The target is a bacterial PilZ domain-containing protein: MTLGVRFRSARDFVLEHATNISRGGIFIQTDDPPPLDTAVQVEIQLPDEVAPVTTNGVVVHRQLAVGGKQPGVGVQFVDSGDDFRDRIDRYMGTLVKD

The starting binder is a nanobody: QVQLQESGGGLVQPGGSLRLSCAASGSISKFIFVGWYRQPPGKQREWVATILGNGNIEYADSVKGRFAISRDNAKNTVYLQMNDLKPEDTAVYYCNALKDSTESWGQGTQVTVSS

The two are predicted to dock like this:
């Protein structure tokens, strides 16, 4: 099962990076959250890049559309390759360089 | 945690201009971004503009073409030039920054656009 997230702006990505990606996870909004412990492939579309970055993950948290909350899942990355980490780190570096 | 202090708010007529300043307690060249949010009366806080550490700039559609964000790294200050102000721009304007995975907020400055 593949879950995707598209970041249309650098600000949105850096906020998600600060909150979750730097700690090895991501929150993915979905109206149909998969169950806890579901193995997934995560595709992250960075702004202004042609190809997404991918990694494997597992659903570790579910958030339902209750009390005005955004429905979705927290995914913990598993078996992340050096290529995934390097692409994320390289993109972050382009945002802070003068 | 970085300290942020806004200034430059006030009362202005429609079509007028104001320049807001945000002074930071640390070197803004090391921030991932600095930007502005605003909270209109009785409404949720909304994003206005952001300048990234690399100098790239992003605006909300509602202010594009009327507002301009800039920074002075030597003074550790970010500016928001607001032109062609409308009553809908009335809000408390907050400076906001991200450094080292920590988001910081100023106390806000009131902008009132009224005839």
């Amino acid at each position: 099962m593949t879950l995707g997230v598209r970041f249309r702006s650098a600000r949105d990505f850096v906020l998600e990076h600060a909150t979750n990606i730097s700690r090895g996870g991501i929150f993915i909004q979905t109206d149909d959250p998969p169950p806890l412990d579901t193995a997934v492939q995560v595709e992250i579309q960075l702004p202004d890049e042609v190809a997404p970055v991918t990694t494997n993950g597992v659903v570790v948290h579910r958030q339902l559309a209750v009390g005005g909350k955004q429905p979705g899942v927290g995914v913990q990355f598993v078996d992340s390759g050096d290529d995934f980490r390097d692409r994320i780190d390289r993109y972050m570096g382009t945002l802070v360089k003068d | 945690q970085v300290q942020l202090q806004e200034s430059g708010g006030g009362l202005v007529q429609p079509g007028g201009s104001l320049r807001l300043s945000c002074a930071a307690s640390g070197s803004i060249s090391k921030f991932i971004f600095v930007g502005w949010y605003r909270q209109p009366p009785g409404k949720q806080r909304e994003w206005v503009a952001t300048i990234l550490g690399n100098g790239n700039i992003e605006y909300a559609d509602s202010v594009k073409g009327r507002f301009a964000i800039s920074r002075d790294n030597a003074k550790n200050t970010v500016y928001l030039q607001m032109n062609d102000l409308k009553p809908e721009d009335t809000a408390v304007y907050y400076c906001n920054a991200l450094k080292d995975s920590t988001e910081s907020w100023g106390q806000g400055t009131q902008v009132t656009v009224s005839s």

Both chains are numbered sequentially, without an antibody numbering scheme. The site is mostly helical. One target stretch offers A10, R11, V14, L15 and A18, and the C-terminal end offers T94 through K97. The binder's I32, F33, L52 and L98 cover nonpolar patches, Y37 and E58 hydrogen-bond to target R11, and the binder's G53 and N54 pair with the backbone of target L95. All structures and outcomes here are computed, and none is a laboratory measurement.

## Round 1: positions 31 and 101

Predicted affinity for the F31->M/S101->E variant goes up. In CDR1, F31 has no steady contact, while methionine just reaches target V96. In CDR3, serine only grazes target A18, whereas the longer glutamate rests against it and hydrogen-bonds to target S22. That reach may explain the gain, though the swaps are not tested separately. This becomes the parent sequence.

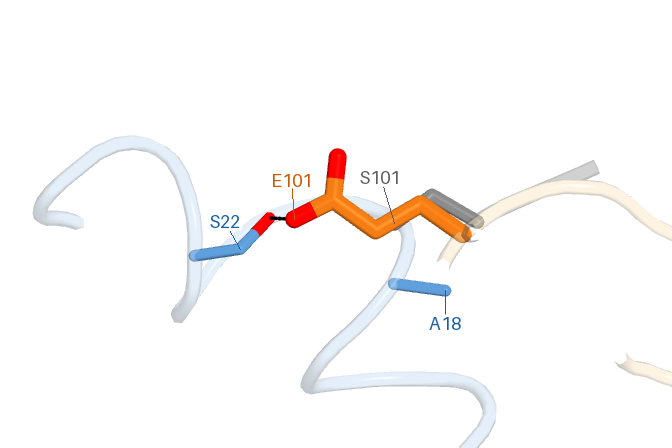
S101->E near target A18 and S22, with the old side chain gray, the new one orange and target residues blue. Dashes in these pictures mark polar contacts in a single prediction; the text goes by what most predictions agree on, which may be fewer bonds.

## Round 2: positions 29 and 30

Should S29->Y/K30->G be made, recognition of the target is predicted to deteriorate sharply. The variant cannot be placed reliably. In the parent, S29 brushes target V96 and K97, and K30 makes no lasting contact, so the contacts explain little. A bulky ring beside a flexible glycine might reshape CDR1. The parent stays.

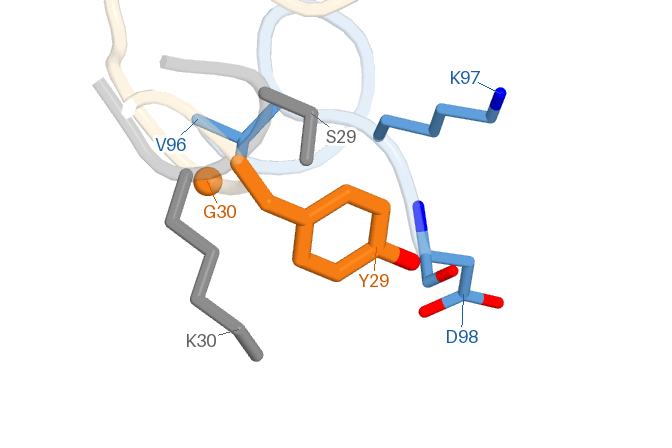
S29->Y/K30->G laid onto the parent's pose, near target V96, K97 and D98.

## Round 3: positions 31 and 98

The prediction for M31->L/L98->V is a binder that holds the target less well. Leucine at 31 skims target V96 just as methionine does. The binder's L98 spans target V14 and A18, but the shorter valine reaches only V14, a plausible cause. The binder's E58 and E101 also lose packing, although I32 picks up target L95. Neither swap is kept.

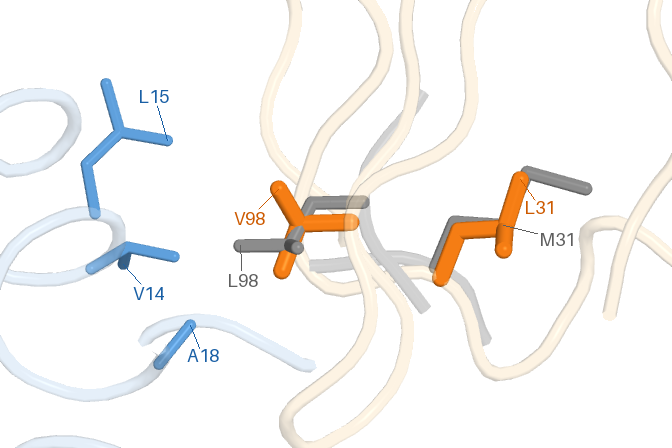
L98->V/M31->L with target V14, L15 and A18.

## Round 4: positions 33, 52 and 58

If the binder takes on F33->L/L52->I/E58->D, its predicted engagement is roughly preserved. L33 keeps target V14 but gives up L15. The shorter D58 loses glutamate's contacts, including hydrogen bonds to the backbone of target A10 and R11, and the binder's E101 releases target S22. Extra packing may compensate: I52 extends from target A10 to R11 and L95, and I32 gains target M92 and L95. The parent is unchanged.

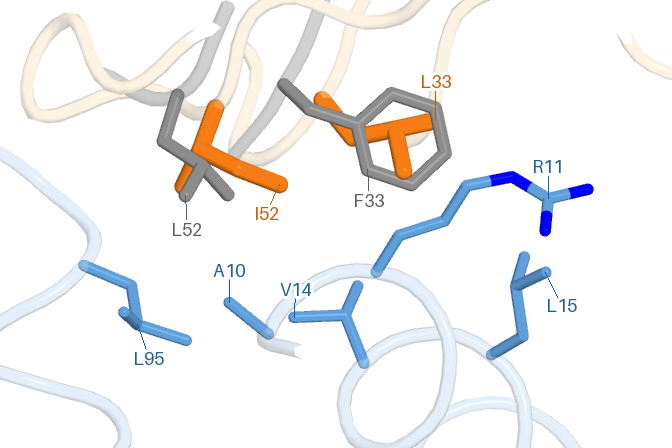
F33->L/L52->I with target A10, R11, V14, L15 and L95.

## Round 5: positions 30 and 50

Predicted affinity for K30->R/T50->G drops steeply, and no convincing complex emerges. The swap at 30 conserves charge at a position without steady contact. T50 only lightly touches target R11, but glycine removes a beta-branched side chain from a strand, which could loosen the base of CDR2. Both swaps are dropped.

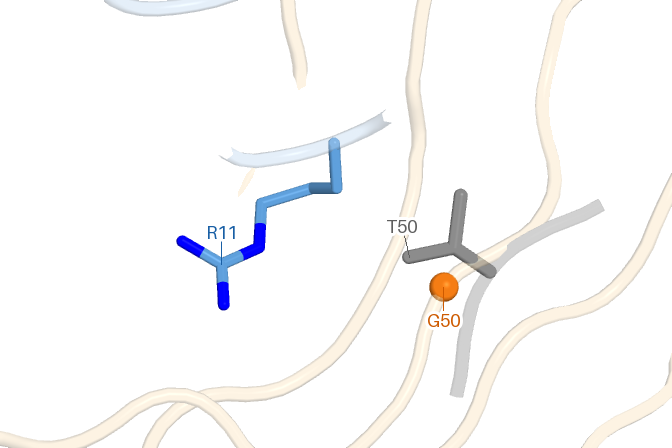
T50->G beside target R11.

## Round 6: positions 29 and 53

With S29->R/G53->S, modelled recognition deteriorates. R29 loses serine's faint contact with target V96 and K97. S53 leans on target V96, but glycine's backbone hydrogen bond with target L95 disappears, perhaps because a side chain hinders close approach. A new salt bridge from the binder's E101 to target R23 does not rescue the variant, and the parent stands.

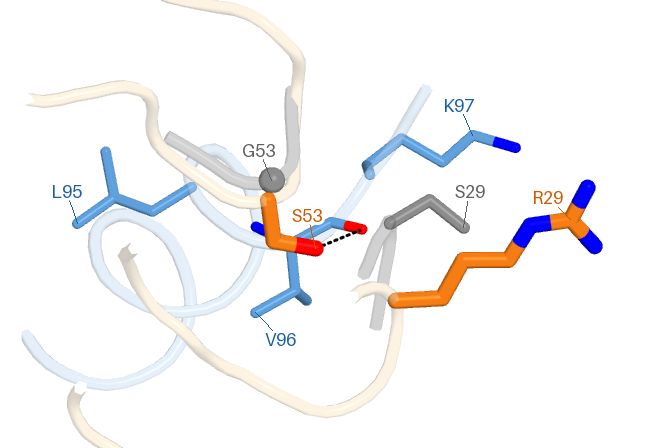
G53->S/S29->R with target L95, V96 and K97.

## Round 7: positions 32 and 58

I32->S/E58->H is expected to make the nanobody bind far worse, and its placement becomes uncertain. In the parent, I32 covers target V14, while E58 lies against target S9 and A10 and hydrogen-bonds to the backbone of A10 and R11. Serine offers little nonpolar surface, and histidine lacks the carboxylate that suits this helix start. Either could matter, and neither is kept.

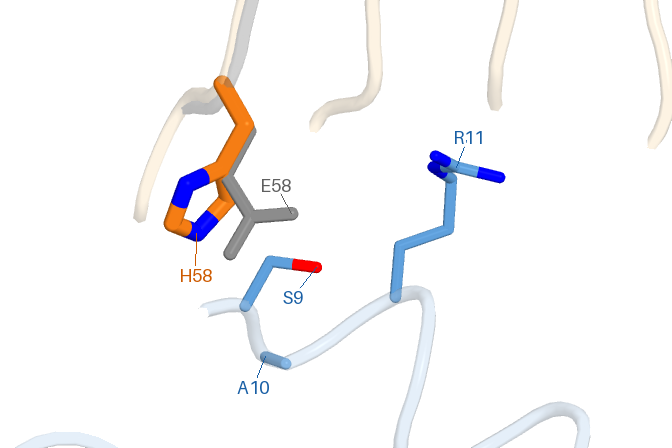
E58->H laid onto the parent's pose, near target S9, A10 and R11.

## Round 8: positions 50 and 52

If the binder takes on T50->I/L52->V, its engagement will likely be severely impaired. No dependable pose is found. The parent's T50 borders target R11 and its L52 sits on target A10. Losing a hydroxyl at one position and reach at the other may spoil the fit of CDR2. The parent carries on.

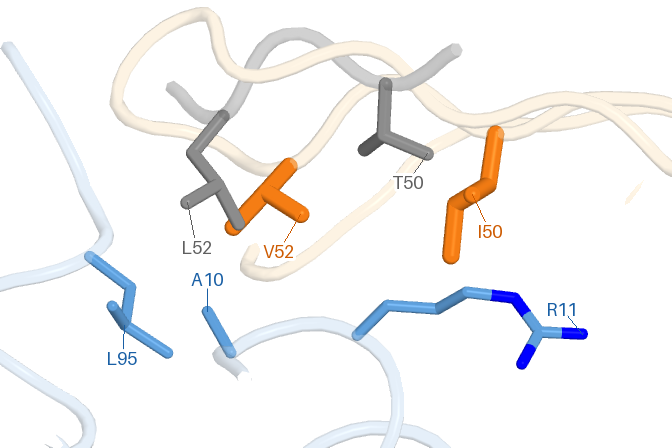
L52->V/T50->I with target A10, R11 and L95.

## Round 9: positions 32 and 101

Computed affinity for I32->L/E101->P rises. Leucine keeps isoleucine's contact with target V14 and adds V96, bridging both halves of the site. Proline gives up the hydrogen bond to target S22 and merely grazes A18 and T19.

Nearby, the binder's L98 gains target L15, Y37 settles against target R11, and E103 forms a salt bridge with that arginine, while the binder's W47 and E58 shed some packing. The benefit may come from this wider adjustment. Both swaps enter the parent sequence.

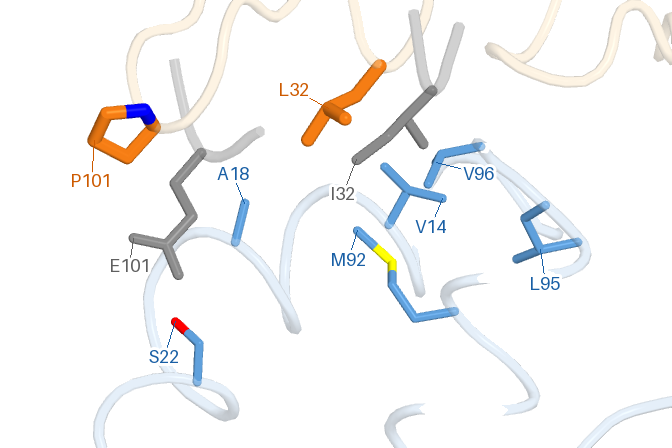
I32->L/E101->P with target V14, A18, S22, M92, L95 and V96.

## Round 10: positions 53, 54 and 101

Should G53->Y/N54->T/P101->A be made, predicted recognition falls away badly, leaving no trustworthy pose. The parent's G53 skirts target L95, V96 and D98, and N54 hydrogen-bonds to the backbone of target T94 and L95. Tyrosine could crowd this turn, and threonine lacks asparagine's amide. P101 has little contact to lose. All three are discarded.

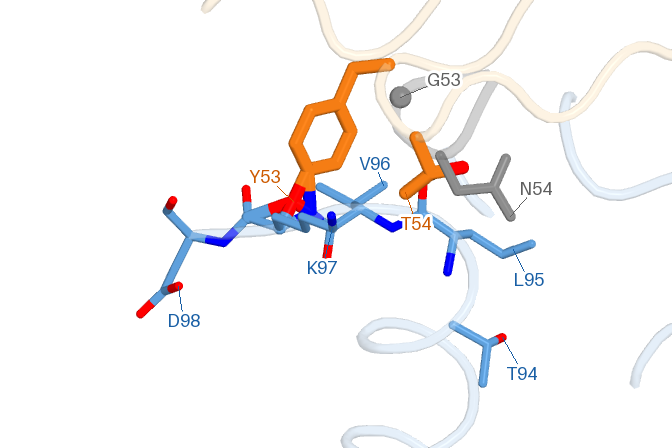
N54->T/G53->Y with target T94 through D98.

## Round 11: positions 50 and 98

The forecast for T50->W/L98->Y is much weaker binding, with no settled position on the target. The binder's T50 now rests on target R11, and its L98 on target V14 and L15. Large aromatic rings probably overfill one or both spaces. The parent is retained.

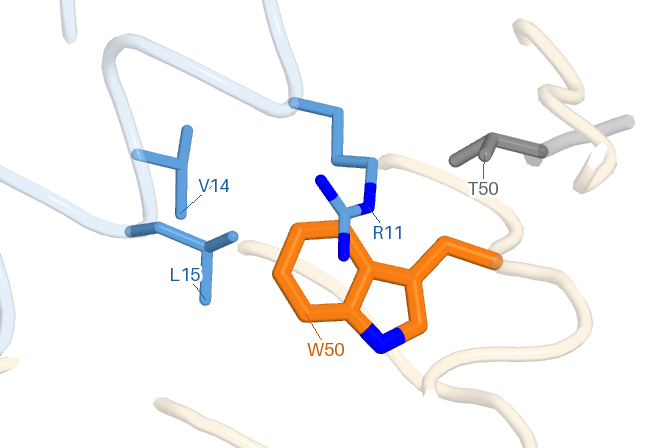
T50->W with target R11, V14 and L15.

## Round 12: positions 28, 57 and 101

If the binder takes on I28->V/I57->T/P101->S, its engagement will likely be enhanced. Positions 28 and 57 have no steady contact before or after. Serine replaces proline's glancing contacts with a hydrogen bond to target R23, and the binder's framework R71 gains a salt bridge to target D98. The starting binder has S101 without that hydrogen bond, so context evidently matters. This is the new parent sequence.

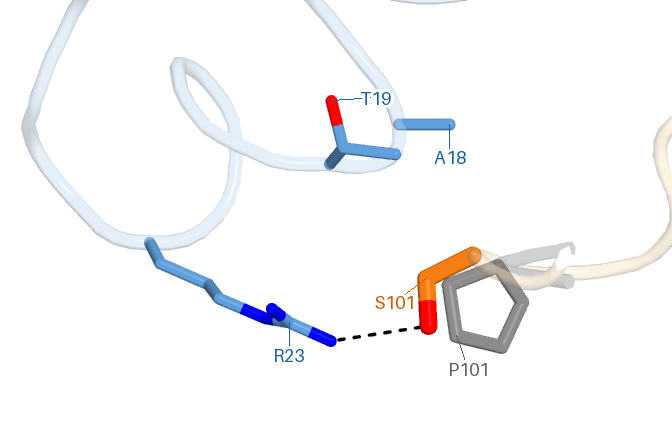
P101->S with target A18, T19 and R23.

## Round 13: positions 53, 58 and 100

Predicted affinity for G53->Y/E58->D/D100->W goes far down, and the complex is no longer well defined. Tyrosine again replaces the glycine beside target L95 and V96. Aspartate shortens E58, which bonds to target A10 and R11, and tryptophan adds bulk where D100 brushes target A18. Since D58 is tolerated in round 4, the aromatics are likelier causes. Nothing is carried forward.

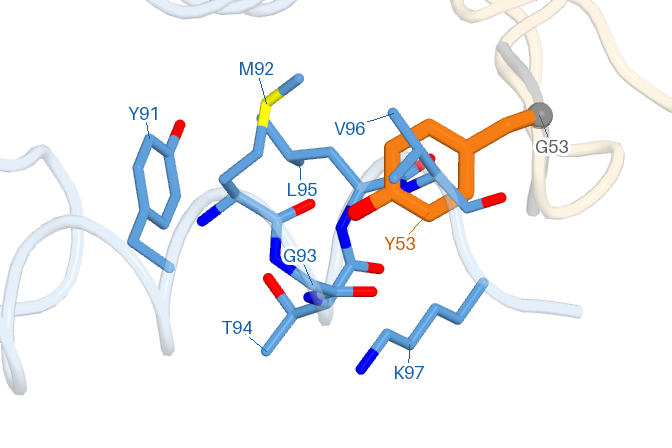
G53->Y laid onto the parent's pose, near target Y91 through K97.

## Round 14: positions 53 and 101

With G53->R/S101->K, recognition is expected to weaken. R53 lies against target V96, which glycine only skims, but the salt bridge between binder R71 and target D98 is lost. K101 trades serine's hydrogen bond to target R23 for packing on A18, and its positive charge may sit poorly near that arginine. The parent holds.

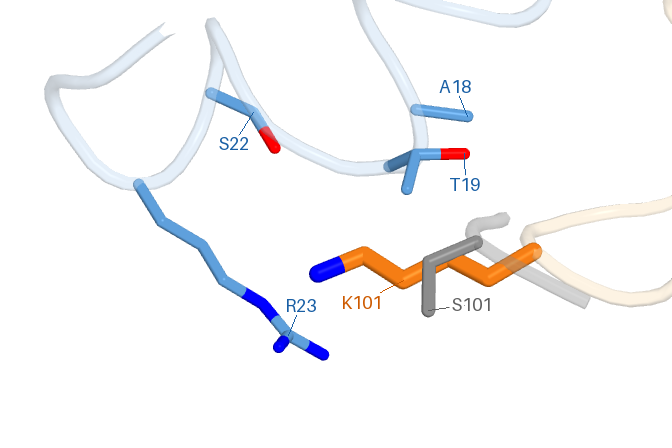
S101->K with target A18, T19, S22 and R23.

## Round 15: positions 32, 33 and 53

L32->H/F33->Y/G53->A is modelled as binding the target far worse. H32 keeps target V14 but loses V96, Y33 keeps target R11 and V14 but loses L15, and A53 presses on target V96. The binder's L52, R71 and S101 also lose their contacts with target A10, D98 and R23, respectively. Polar groups in the hydrophobic center, or crowding at 53, could be responsible. The swaps are set aside.

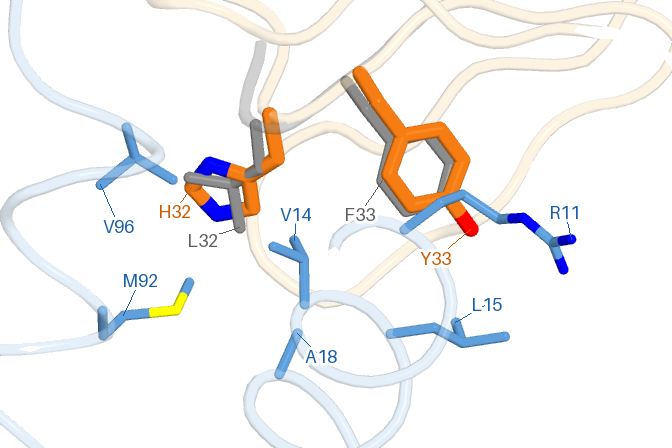
F33->Y/L32->H with target R11, V14, L15, A18, M92 and V96.

## Round 16: positions 53 and 98

If the binder takes on G53->L/L98->A, its engagement will likely be heavily impaired. There is no reliable pose to inspect. Leucine adds bulk where glycine runs alongside target L95 and V96, while alanine is probably too short to cover target V14 and L15. The parent remains.

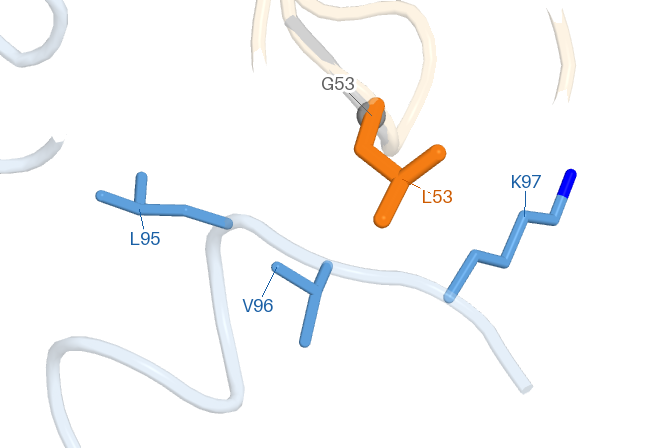
G53->L with target L95, V96 and K97.

## What the target wants

The best design is the round 12 sequence: QVQLQESGGGLVQPGGSLRLSCAASGSVSKMLFVGWYRQPPGKQREWVATILGNGNTEYADSVKGRFAISRDNAKNTVYLQMNDLKPEDTAVYYCNALKDSTESWGQGTQVTVSS

It differs from the start by I28->V/F31->M/I32->L/I57->T, with a confidently modelled interface and much better predicted binding.

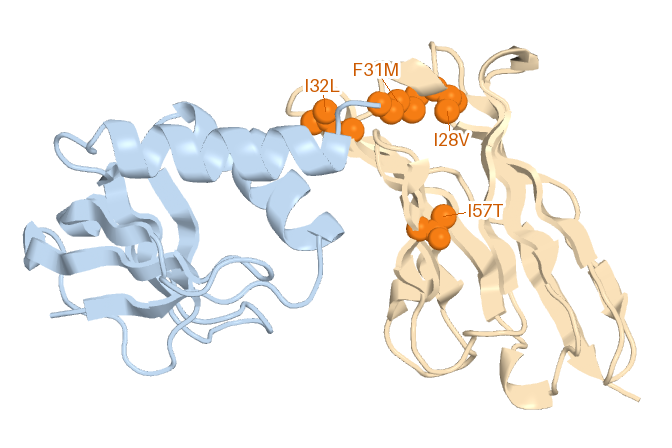
The whole final complex, target pale blue and binder pale orange, with side chains that differ from the start as orange spheres.

The predictions favor a hydrophobic center, with binder L32, F33 and L98 covering target V14, L15 and V96, and binder L52 on target A10. Around target R11, they favor the binder's Y37 and T50, with E58 bonding to the nearby backbone, though aspartate passes in one combination. At the target's C-terminal end, they favor the binder's G53 and N54 for close backbone contact. At the edges, binder S101 meets target R23 and binder R71 meets target D98, although position 101 accommodates several side chains.

Every variant replacing the binder's G53, T50 or L98 fares worse, as do those with polar residues at 32. These swaps always come with others, so individual blame is an inference. Still, the predictions favor leaving position 53 without a side chain, keeping the sizes at 50 and 98, and keeping polar groups out of the hydrophobic center.